Mutations in a nanobody designed against a Catenibacterium helix-turn-helix protein

The target was a helix-turn-helix domain-containing protein from Catenibacterium.

Target sequence (possibly a single domain): MNDLKMLTVEEVTDLLNTSKNTLTTLRETGALKAIKTGKNYMYSQEAVKRFQATFEGYSMDNLVNINASIEDVKSKQLGA

Starting nanobody binder, numbered sequentially along the chain: EVQLVESGGGVVQPGGSLRLSCAASGSTSGIQMMAWYRQAPGKQRELVALILDDGVTDSADSVKGRFTISRVNAKDTVYLQMNSLRPEDTALYYCYMRRHPGGIQSRYWGQGTLVTVSS

Predicted complex (target, then binder):
Amino acid sequence: MNDLKMLTVEEVTDLLNTSKNTLTTLRETGALKAIKTGKNYMYSQEAVKRFQATFEGYSMDNLVNINASIEDVKSKQLGA
Amino acid sequence: EVQLVESGGGVVQPGGSLRLSCAASGSTSGIQMMAWYRQAPGKQRELVALILDDGVTDSADSVKGRFTISRVNAKDTVYLQMNSLRPEDTALYYCYMRRHPGGIQSRYWGQGTLVTVSS
Repeated sequence: MNDLKMLTVEEVTDLLNTSKNTLTTLRETGALKAIKTGKNYMYSQEAVKRFQATFEGYSMDNLVNINASIEDVKSKQLGA
Repeated sequence: EVQLVESGGGVVQPGGSLRLSCAASGSTSGIQMMAWYRQAPGKQRELVALILDDGVTDSADSVKGRFTISRVNAKDTVYLQMNSLRPEDTALYYCYMRRHPGGIQSRYWGQGTLVTVSS
């Protein structure tokens, strides 16, 4: 376990090639989990990896697509 | 428990308008999101429009500019204003509610209201 570094908002937006607004939406919908340390949100590398694996193939670029994807993933977890 | 009752569906010609209503009753505290889904015969159900508890709204690209979701504050009623209707909008429209988790059930569906746009 050589990388327990927590990622900042800026690092995650760079890694995912997305905006701060989109990242805020991902956090608030629960699609990408964060930890609030003081006033700032930080992201574990595992949380980012899980997000990437869970939503591979989905559109996560706006509020409708994010919520639709969350519901679709949930329905498939109950089905198999 | 929550019940969602849709109304306002019907038959209209292309280019027409309809306004759907969804009334929520029962244990309606803690609403996170209300939304409209639709399902055409032989197709998967799709999210059409949503409204969050803080009033933020969004709609699917296929209906953007034509459909508007709204809610009256202090009431658990949402509306879907549907303008410039097309035959491909023909579907059974479902009201949907997601609550903050606090028990076993946090997602609720209505029975649906049929919208038919005849070509």

All structures and binding effects were computed rather than measured, and may be mistaken.

1. Candidate L50I+D54Q+Y96W changed three binder residues. Leu50 had packed against target Leu63, Val64 and Asn67, Asp54 had lacked a steady contact, and Tyr96 had hydrogen-bonded to target Glu71. These mutations within the binding region were predicted to favor binding, and the candidate became the parent sequence. Ile50 lay against target Leu63 and Asn67, Gln54 reached target Glu28, and Trp96 covered target Asn67 and Glu71. Binder Tyr37 gained a hydrogen bond to target Asn67, while binder Met33 and Arg98 left that residue for target Thr29, and binder Leu47 lost target Ala68. The broad tryptophan ring may have helped reseat the interface, although its contribution was not isolated.

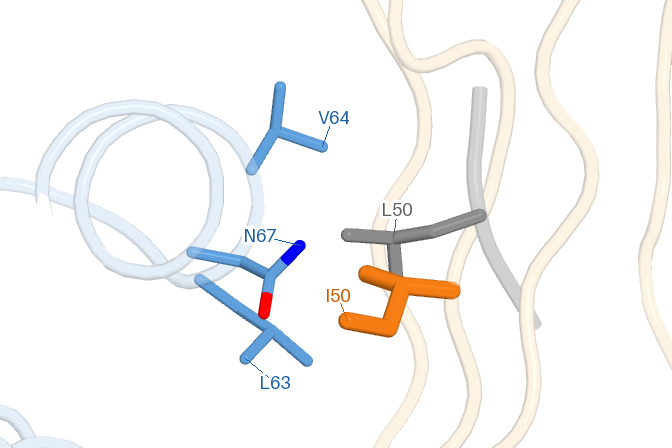
L50I beside target Leu63, Val64 and Asn67, with the old side chain gray, the new one orange and target residues blue. Each close-up shows one of several predicted models, with close polar atoms joined by dashes; the description keeps to bonds found in a majority of the models.

2. Candidate L52F+W96Y altered Leu52, which rested on target Thr29 and Leu63, and Trp96, which lay against target Asn67 and Glu71. Its predicted grip on the target loosened greatly, and the parent sequence was kept. No reliable binding pose emerged. Phenylalanine may have crowded the leucine site, or the smaller ring at position 96 may have given up useful packing.

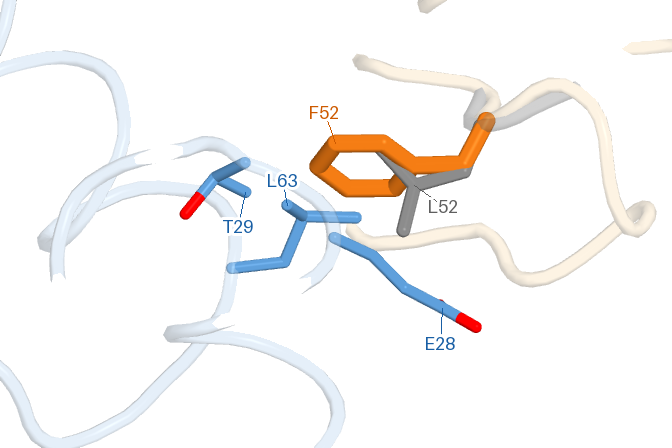
L52F overlaid on the parent pose, near target Glu28, Thr29 and Leu63.

3. In I50M+L52F+R98F, the replaced residues were Ile50, against target Leu63 and Asn67; Leu52, against target Thr29 and Leu63; and Arg98, hydrogen-bonded to the target Thr29 backbone. The computed outcome was a strongly destabilized complex, and the candidate was dropped. Its placement was uncertain, but a phenylalanine side chain cannot supply arginine's hydrogen bond, which offered one possible explanation.

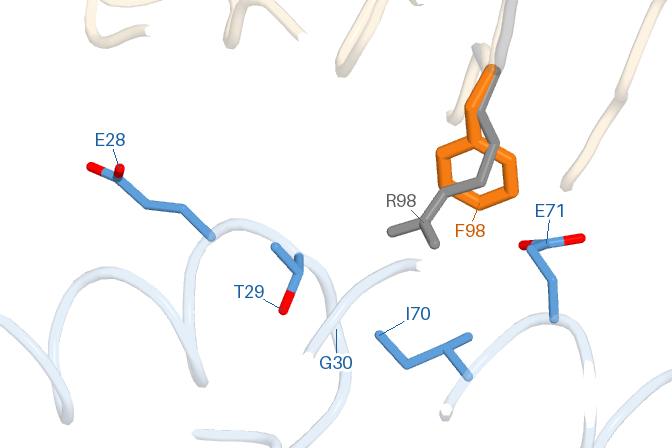
R98F overlaid on the parent pose, near target Thr29, Gly30, Ile70 and Glu71.

4. Candidate Q54H+R98W replaced Gln54, which lay against target Glu28, and Arg98, the hydrogen-bond donor to the target Thr29 backbone. The pair was predicted to disfavor binding strongly and was not retained. The complex could not be modelled with confidence. A rigid, bulky tryptophan may have been unable to reach the backbone as the flexible arginine did.

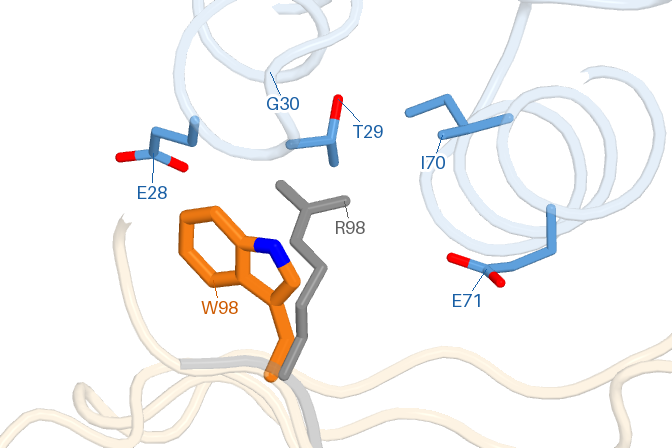
R98W with target Thr29, Gly30, Ile70 and Glu71.

5. Candidate M33I+T57Q changed Met33, which packed against target Thr29, and Thr57, which grazed target Leu63. Its modelled grip tightened, and it became the parent sequence. Ile33 only brushed target Thr29, and Gln57 stayed at the fringe of target Leu63, so the contacts did not explain the gain.

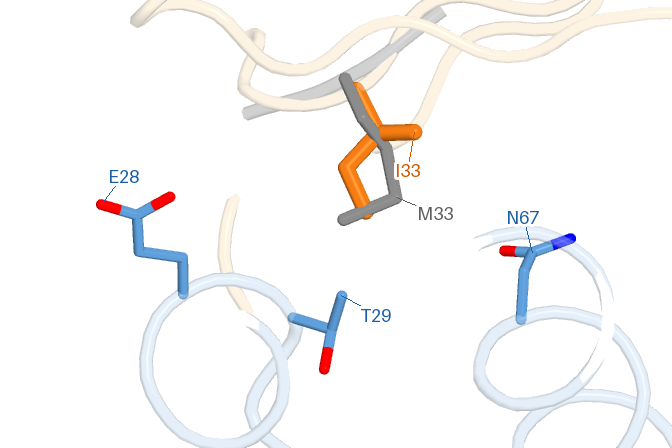
M33I with target Glu28, Thr29 and Asn67.

6. In L52S+D58M, the mutations fell on Leu52, against target Thr29 and Leu63, and Asp58, which packed against target Leu63 and Val64 and hydrogen-bonded to their backbone. The predicted outcome was a much less stable complex, leaving the parent sequence unchanged. No dependable pose was found. Serine offers little nonpolar surface and methionine is a poor acceptor for backbone amides, so either mutation could have removed an anchor.

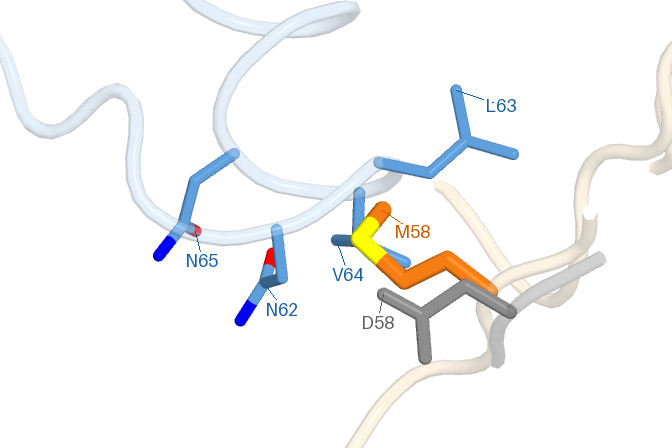
D58M overlaid on the parent pose, near target Asn62, Leu63, Val64 and Asn65.

7. Candidate R98L changed only Arg98, which hydrogen-bonded to the target Thr29 backbone. This mutation within the binding region was predicted to disfavor binding strongly and was discarded. Leu98 made no steady target contact, and binder Leu52 lost its packing against target Thr29. The position appeared to need arginine's reach and hydrogen-bond donors, consistent with the earlier aromatic replacements.

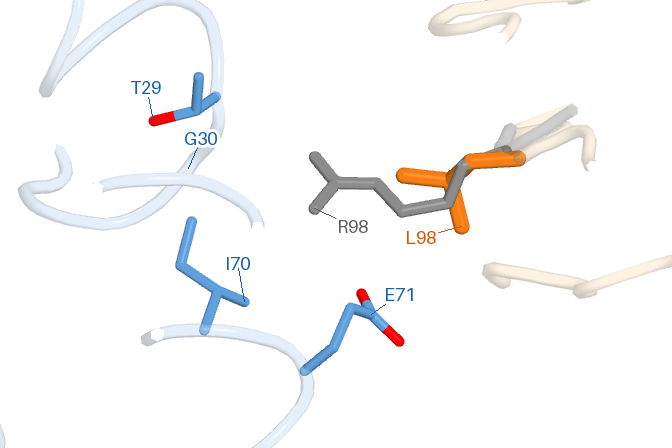
R98L with target Thr29, Gly30, Ile70 and Glu71.

8. Candidate Q54D+H100D changed Gln54, by then only lightly touching target Glu28, and His100, which had no steady target contact. Its predicted grip tightened, and both mutations entered the parent sequence. The restored Asp54 placed a negative charge near that of target Glu28, Asp100 made no lasting contact, and binder Leu52 shifted from target Thr29 to Glu28. Because like charges ordinarily repel, these contacts gave no clear reason for the improvement.

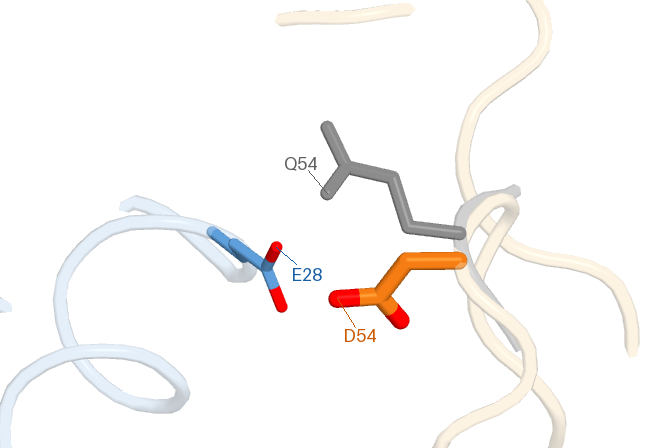
Q54D beside target Glu28.

9. In I50M+L52I, the replaced residues were Ile50, against target Leu63, Val64 and Asn67, and Leu52, against target Glu28 and Leu63. The computed outcome was severe destabilization, and the parent sequence stood. The binder could not be placed reliably. Both replacements were hydrophobic, suggesting that the surface around target Leu63 was also sensitive to side-chain shape.

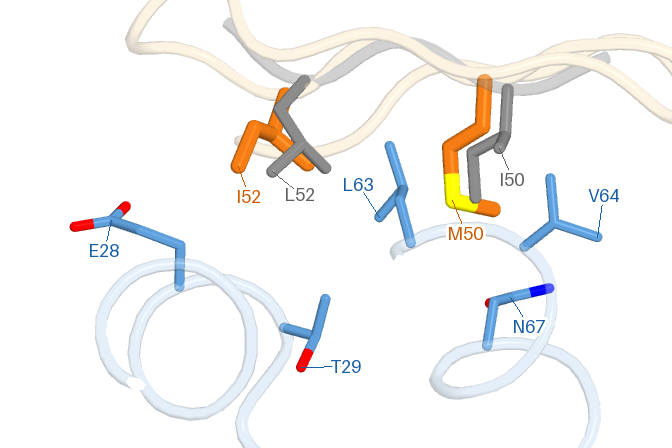
I50M+L52I with target Glu28, Thr29, Leu63, Val64 and Asn67.

10. Candidate I33K+V56N changed Ile33, which grazed target Thr29, and Val56, which grazed target Thr25 and Leu63. The pair was predicted to disfavor binding heavily and was dropped. Lys33 packed against target Thr29 and hydrogen-bonded to its backbone and to target Asn67, while Asn56 remained peripheral. However, binder Arg98 and Tyr37 lost their hydrogen bonds to those same partners. Binder Arg98 also came near the like charge of target Lys74, and binder Arg107 lost packing against target Glu71, although binder Leu47 regained target Ala68. The lysine may have displaced existing interactions in forming its own.

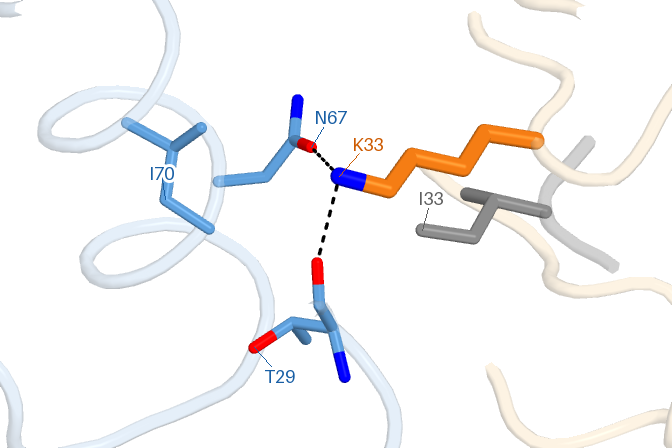
I33K with target Thr29, Asn67 and Ile70.

11. Candidate I33Y+I50L replaced Ile33, in light contact with target Thr29, and Ile50, against target Leu63, Val64 and Asn67. Its modelled grip loosened sharply, and it was not kept. Tyr33 packed against target Thr29 and hydrogen-bonded to target Asn67, but Leu50 lacked the target Val64 contact, and binder Asp58 lost its bond to the target Leu63 backbone. The mutations may have shifted the binder enough to weaken that anchor.

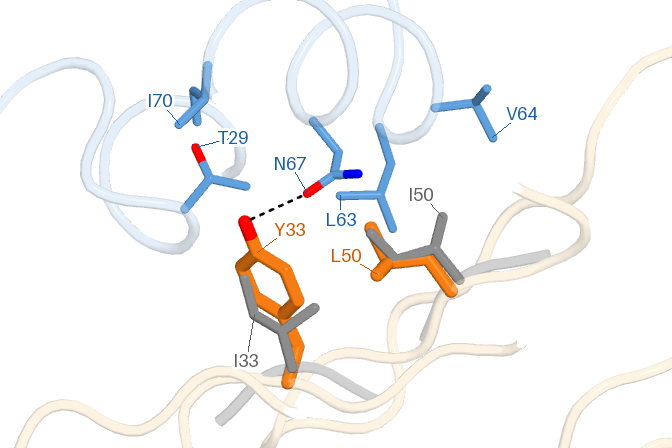
I33Y+I50L with target Thr29, Leu63, Val64 and Asn67.

12. In I50L+V56I, the mutations fell on Ile50, against target Leu63, Val64 and Asn67, and Val56, which brushed target Thr25 and Leu63. The predicted outcome was a less stable complex, and the parent sequence was retained. Leu50 kept the same partners, Ile56 grazed target Glu28 and Leu63, and binder Leu52 lost its packing against target Glu28. Altered branching at position 50 or added bulk at 56 may have disturbed that neighboring leucine.

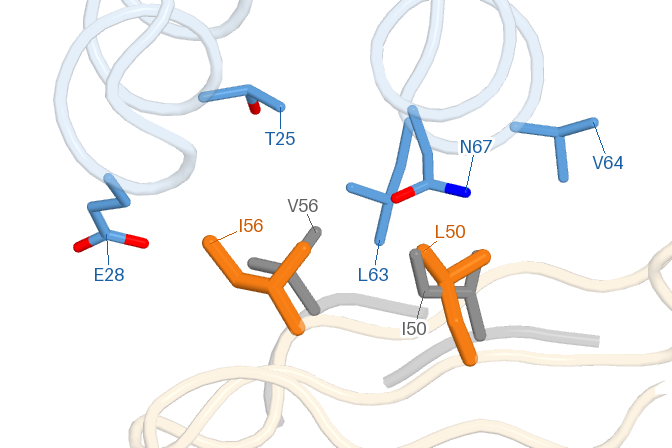
I50L+V56I with target Thr25, Glu28, Leu63, Val64 and Asn67.

13. Candidate S59L+R107K changed Ser59, which grazed target Val64, and Arg107, which formed a salt bridge with target Glu71 and packed against both it and the like-charged target Lys74. These mutations were predicted to disfavor binding strongly and were discarded. No trustworthy pose resulted. Lysine kept the charge but lacked arginine's flat guanidinium group, which may have mattered, although S59L could also have contributed.

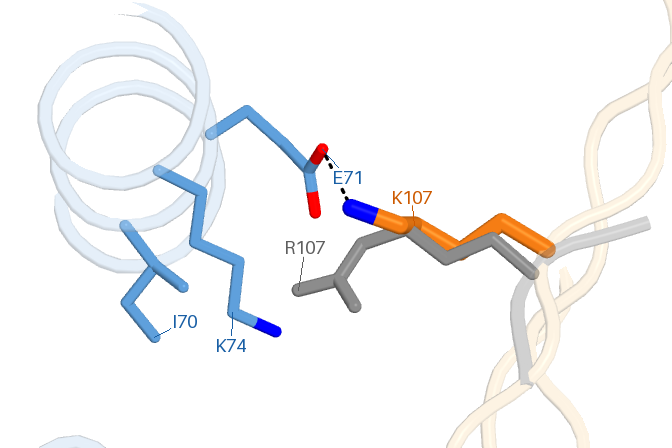
R107K with target Ile70, Glu71 and Lys74.

14. Candidate R107H changed only Arg107, which lay against target Glu71 and Lys74 and paired with the glutamate's charge. Its predicted grip loosened greatly, and the parent sequence stood. His107 made only glancing contact with both residues, and the salt bridge was gone. Histidine, shorter and mostly uncharged, probably could not replace arginine's reach or charge.

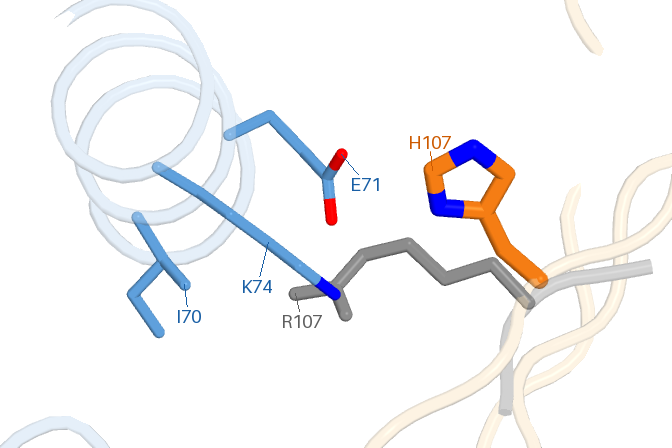
R107H with target Ile70, Glu71 and Lys74.

15. In D54E+S59G+R98L, the replaced residues were Asp54, near the like charge of target Glu28; Ser59, brushing target Val64; and Arg98, hydrogen-bonded to the target Thr29 backbone. The computed outcome was a far less stable complex, and the candidate was dropped. Its binding geometry was unresolved. R98L had been damaging alone and could have accounted for the result, leaving the other two effects unknown.

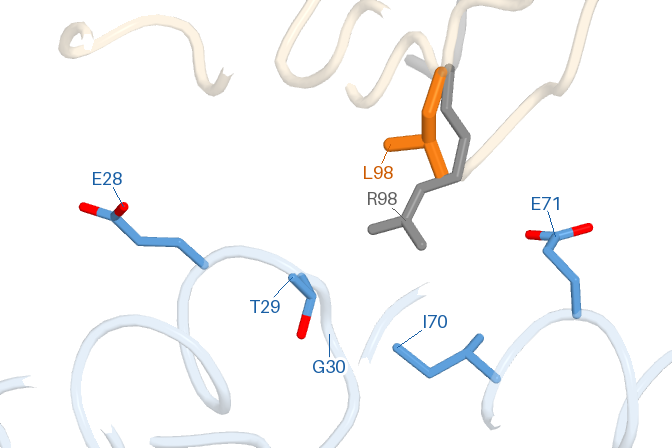
R98L with target Glu28, Thr29, Gly30, Ile70 and Glu71.

16. Candidate Q32K+I33Q altered Gln32 and Ile33, which lightly touched target Glu28 and Thr29, respectively. These mutations within the binding region were predicted to disfavor binding strongly and were not retained. No pose was reliable enough to show whether Lys32 could pair with target Glu28. Gln33 may have interfered with nearby hydrogen bonds, as proposed for Lys33, but neither mutation was tested alone.

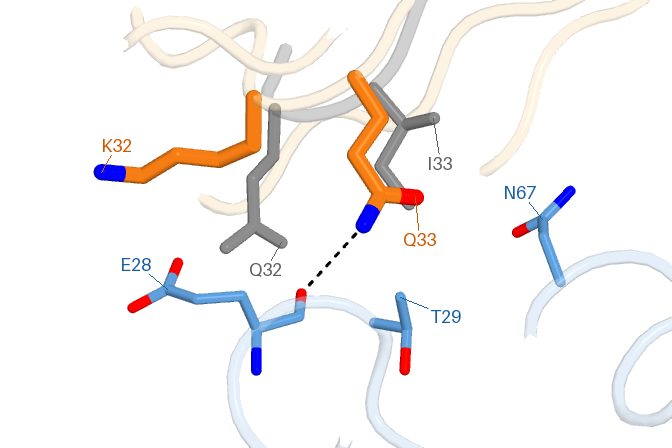
Q32K+I33Q with target Glu28, Thr29 and Asn67.

17. Candidate P101S replaced Pro101, a residue in the binder's CDR3 loop with no steady target contact. Its modelled grip tightened, and it became the parent sequence. Ser101 also made no lasting contact, so direct interactions did not explain the gain. Removing proline's backbone constraint may have helped the loop position binder Arg98 and Arg107.

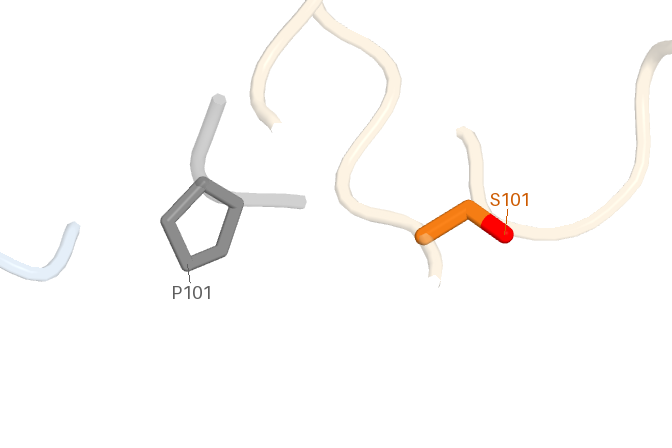
P101S with the earlier binder overlaid on the variant's pose and no target residue close enough to draw.

18. In L52I+S59K+R107G, the mutations fell on Leu52, against target Glu28 and Leu63; Ser59, grazing target Val64; and Arg107, which lay against target Glu71 and Lys74 and formed a salt bridge with the former. The predicted outcome was severe destabilization, and the parent sequence was kept. The binder had no well-defined placement. Glycine could not form the salt bridge, a plausible cause, although altered branching at position 52 or the charge at 59 may have added to the loss.

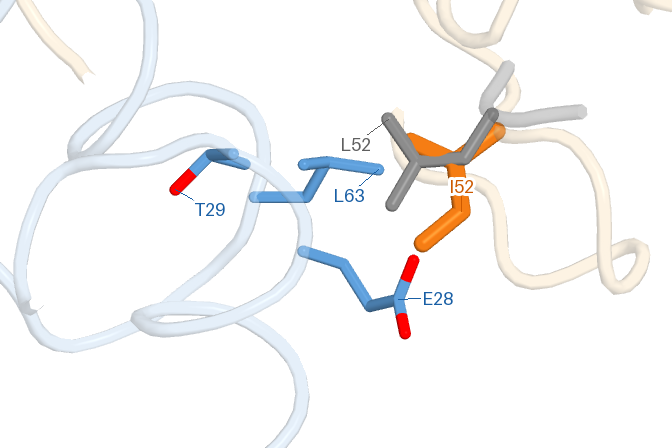
L52I with target Glu28, Thr29 and Leu63.

The best design overall was candidate 17, which differed from the start by M33I+L50I+T57Q+Y96W+H100D+P101S, position 54 having returned to aspartate. It was predicted to bind far better than the starting design, and its interface was modelled with confidence.

Final sequence: EVQLVESGGGVVQPGGSLRLSCAASGSTSGIQIMAWYRQAPGKQRELVAIILDDGVQDSADSVKGRFTISRVNAKDTVYLQMNSLRPEDTALYYCWMRRDSGGIQSRYWGQGTLVTVSS

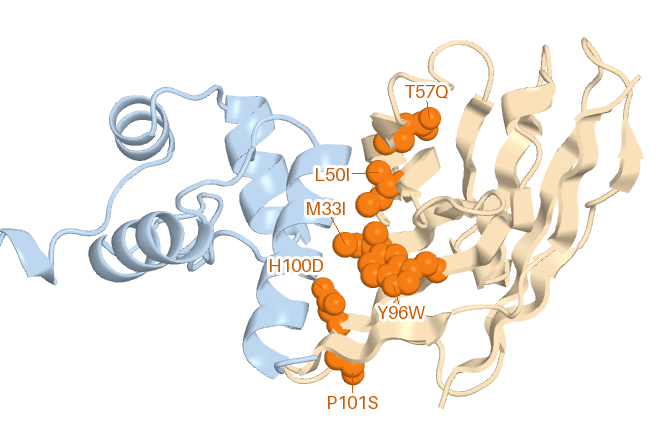
The final complex, with the target pale blue, the binder pale orange and side chains that differ from the start as orange spheres.

The predictions favored a binder with closely fitted aliphatic side chains around target Leu63: Ile50, which also met target Val64 and Asn67, and Leu52, which also met target Glu28. Binder Leu47 added packing against target Val64, and the broad ring of binder Trp96 covered target Asn67 and Glu71.

Around this core, the predictions favored specific polar partners. Binder Asp58 hydrogen-bonded to the backbone of target Leu63 and Val64, binder Tyr37 to target Asn67, and binder Gln32 to the target Glu28 backbone. Single mutations gave the clearest support to two binder arginines, Arg98 for reaching the target Thr29 backbone and Arg107 for the salt bridge with target Glu71. Away from the main contacts, serine was preferred to proline at binder position 101.

The predictions argued against replacing either arginine, even when the charge was kept at position 107. They also disfavored candidates that changed binder Ile50, Leu52, Asp58 or Trp96, or put a larger hydrogen-bonding side chain in place of the compact Ile33. Apart from R98L and R107H, those cautions rested on combined mutations, so the individual effects remained uncertain.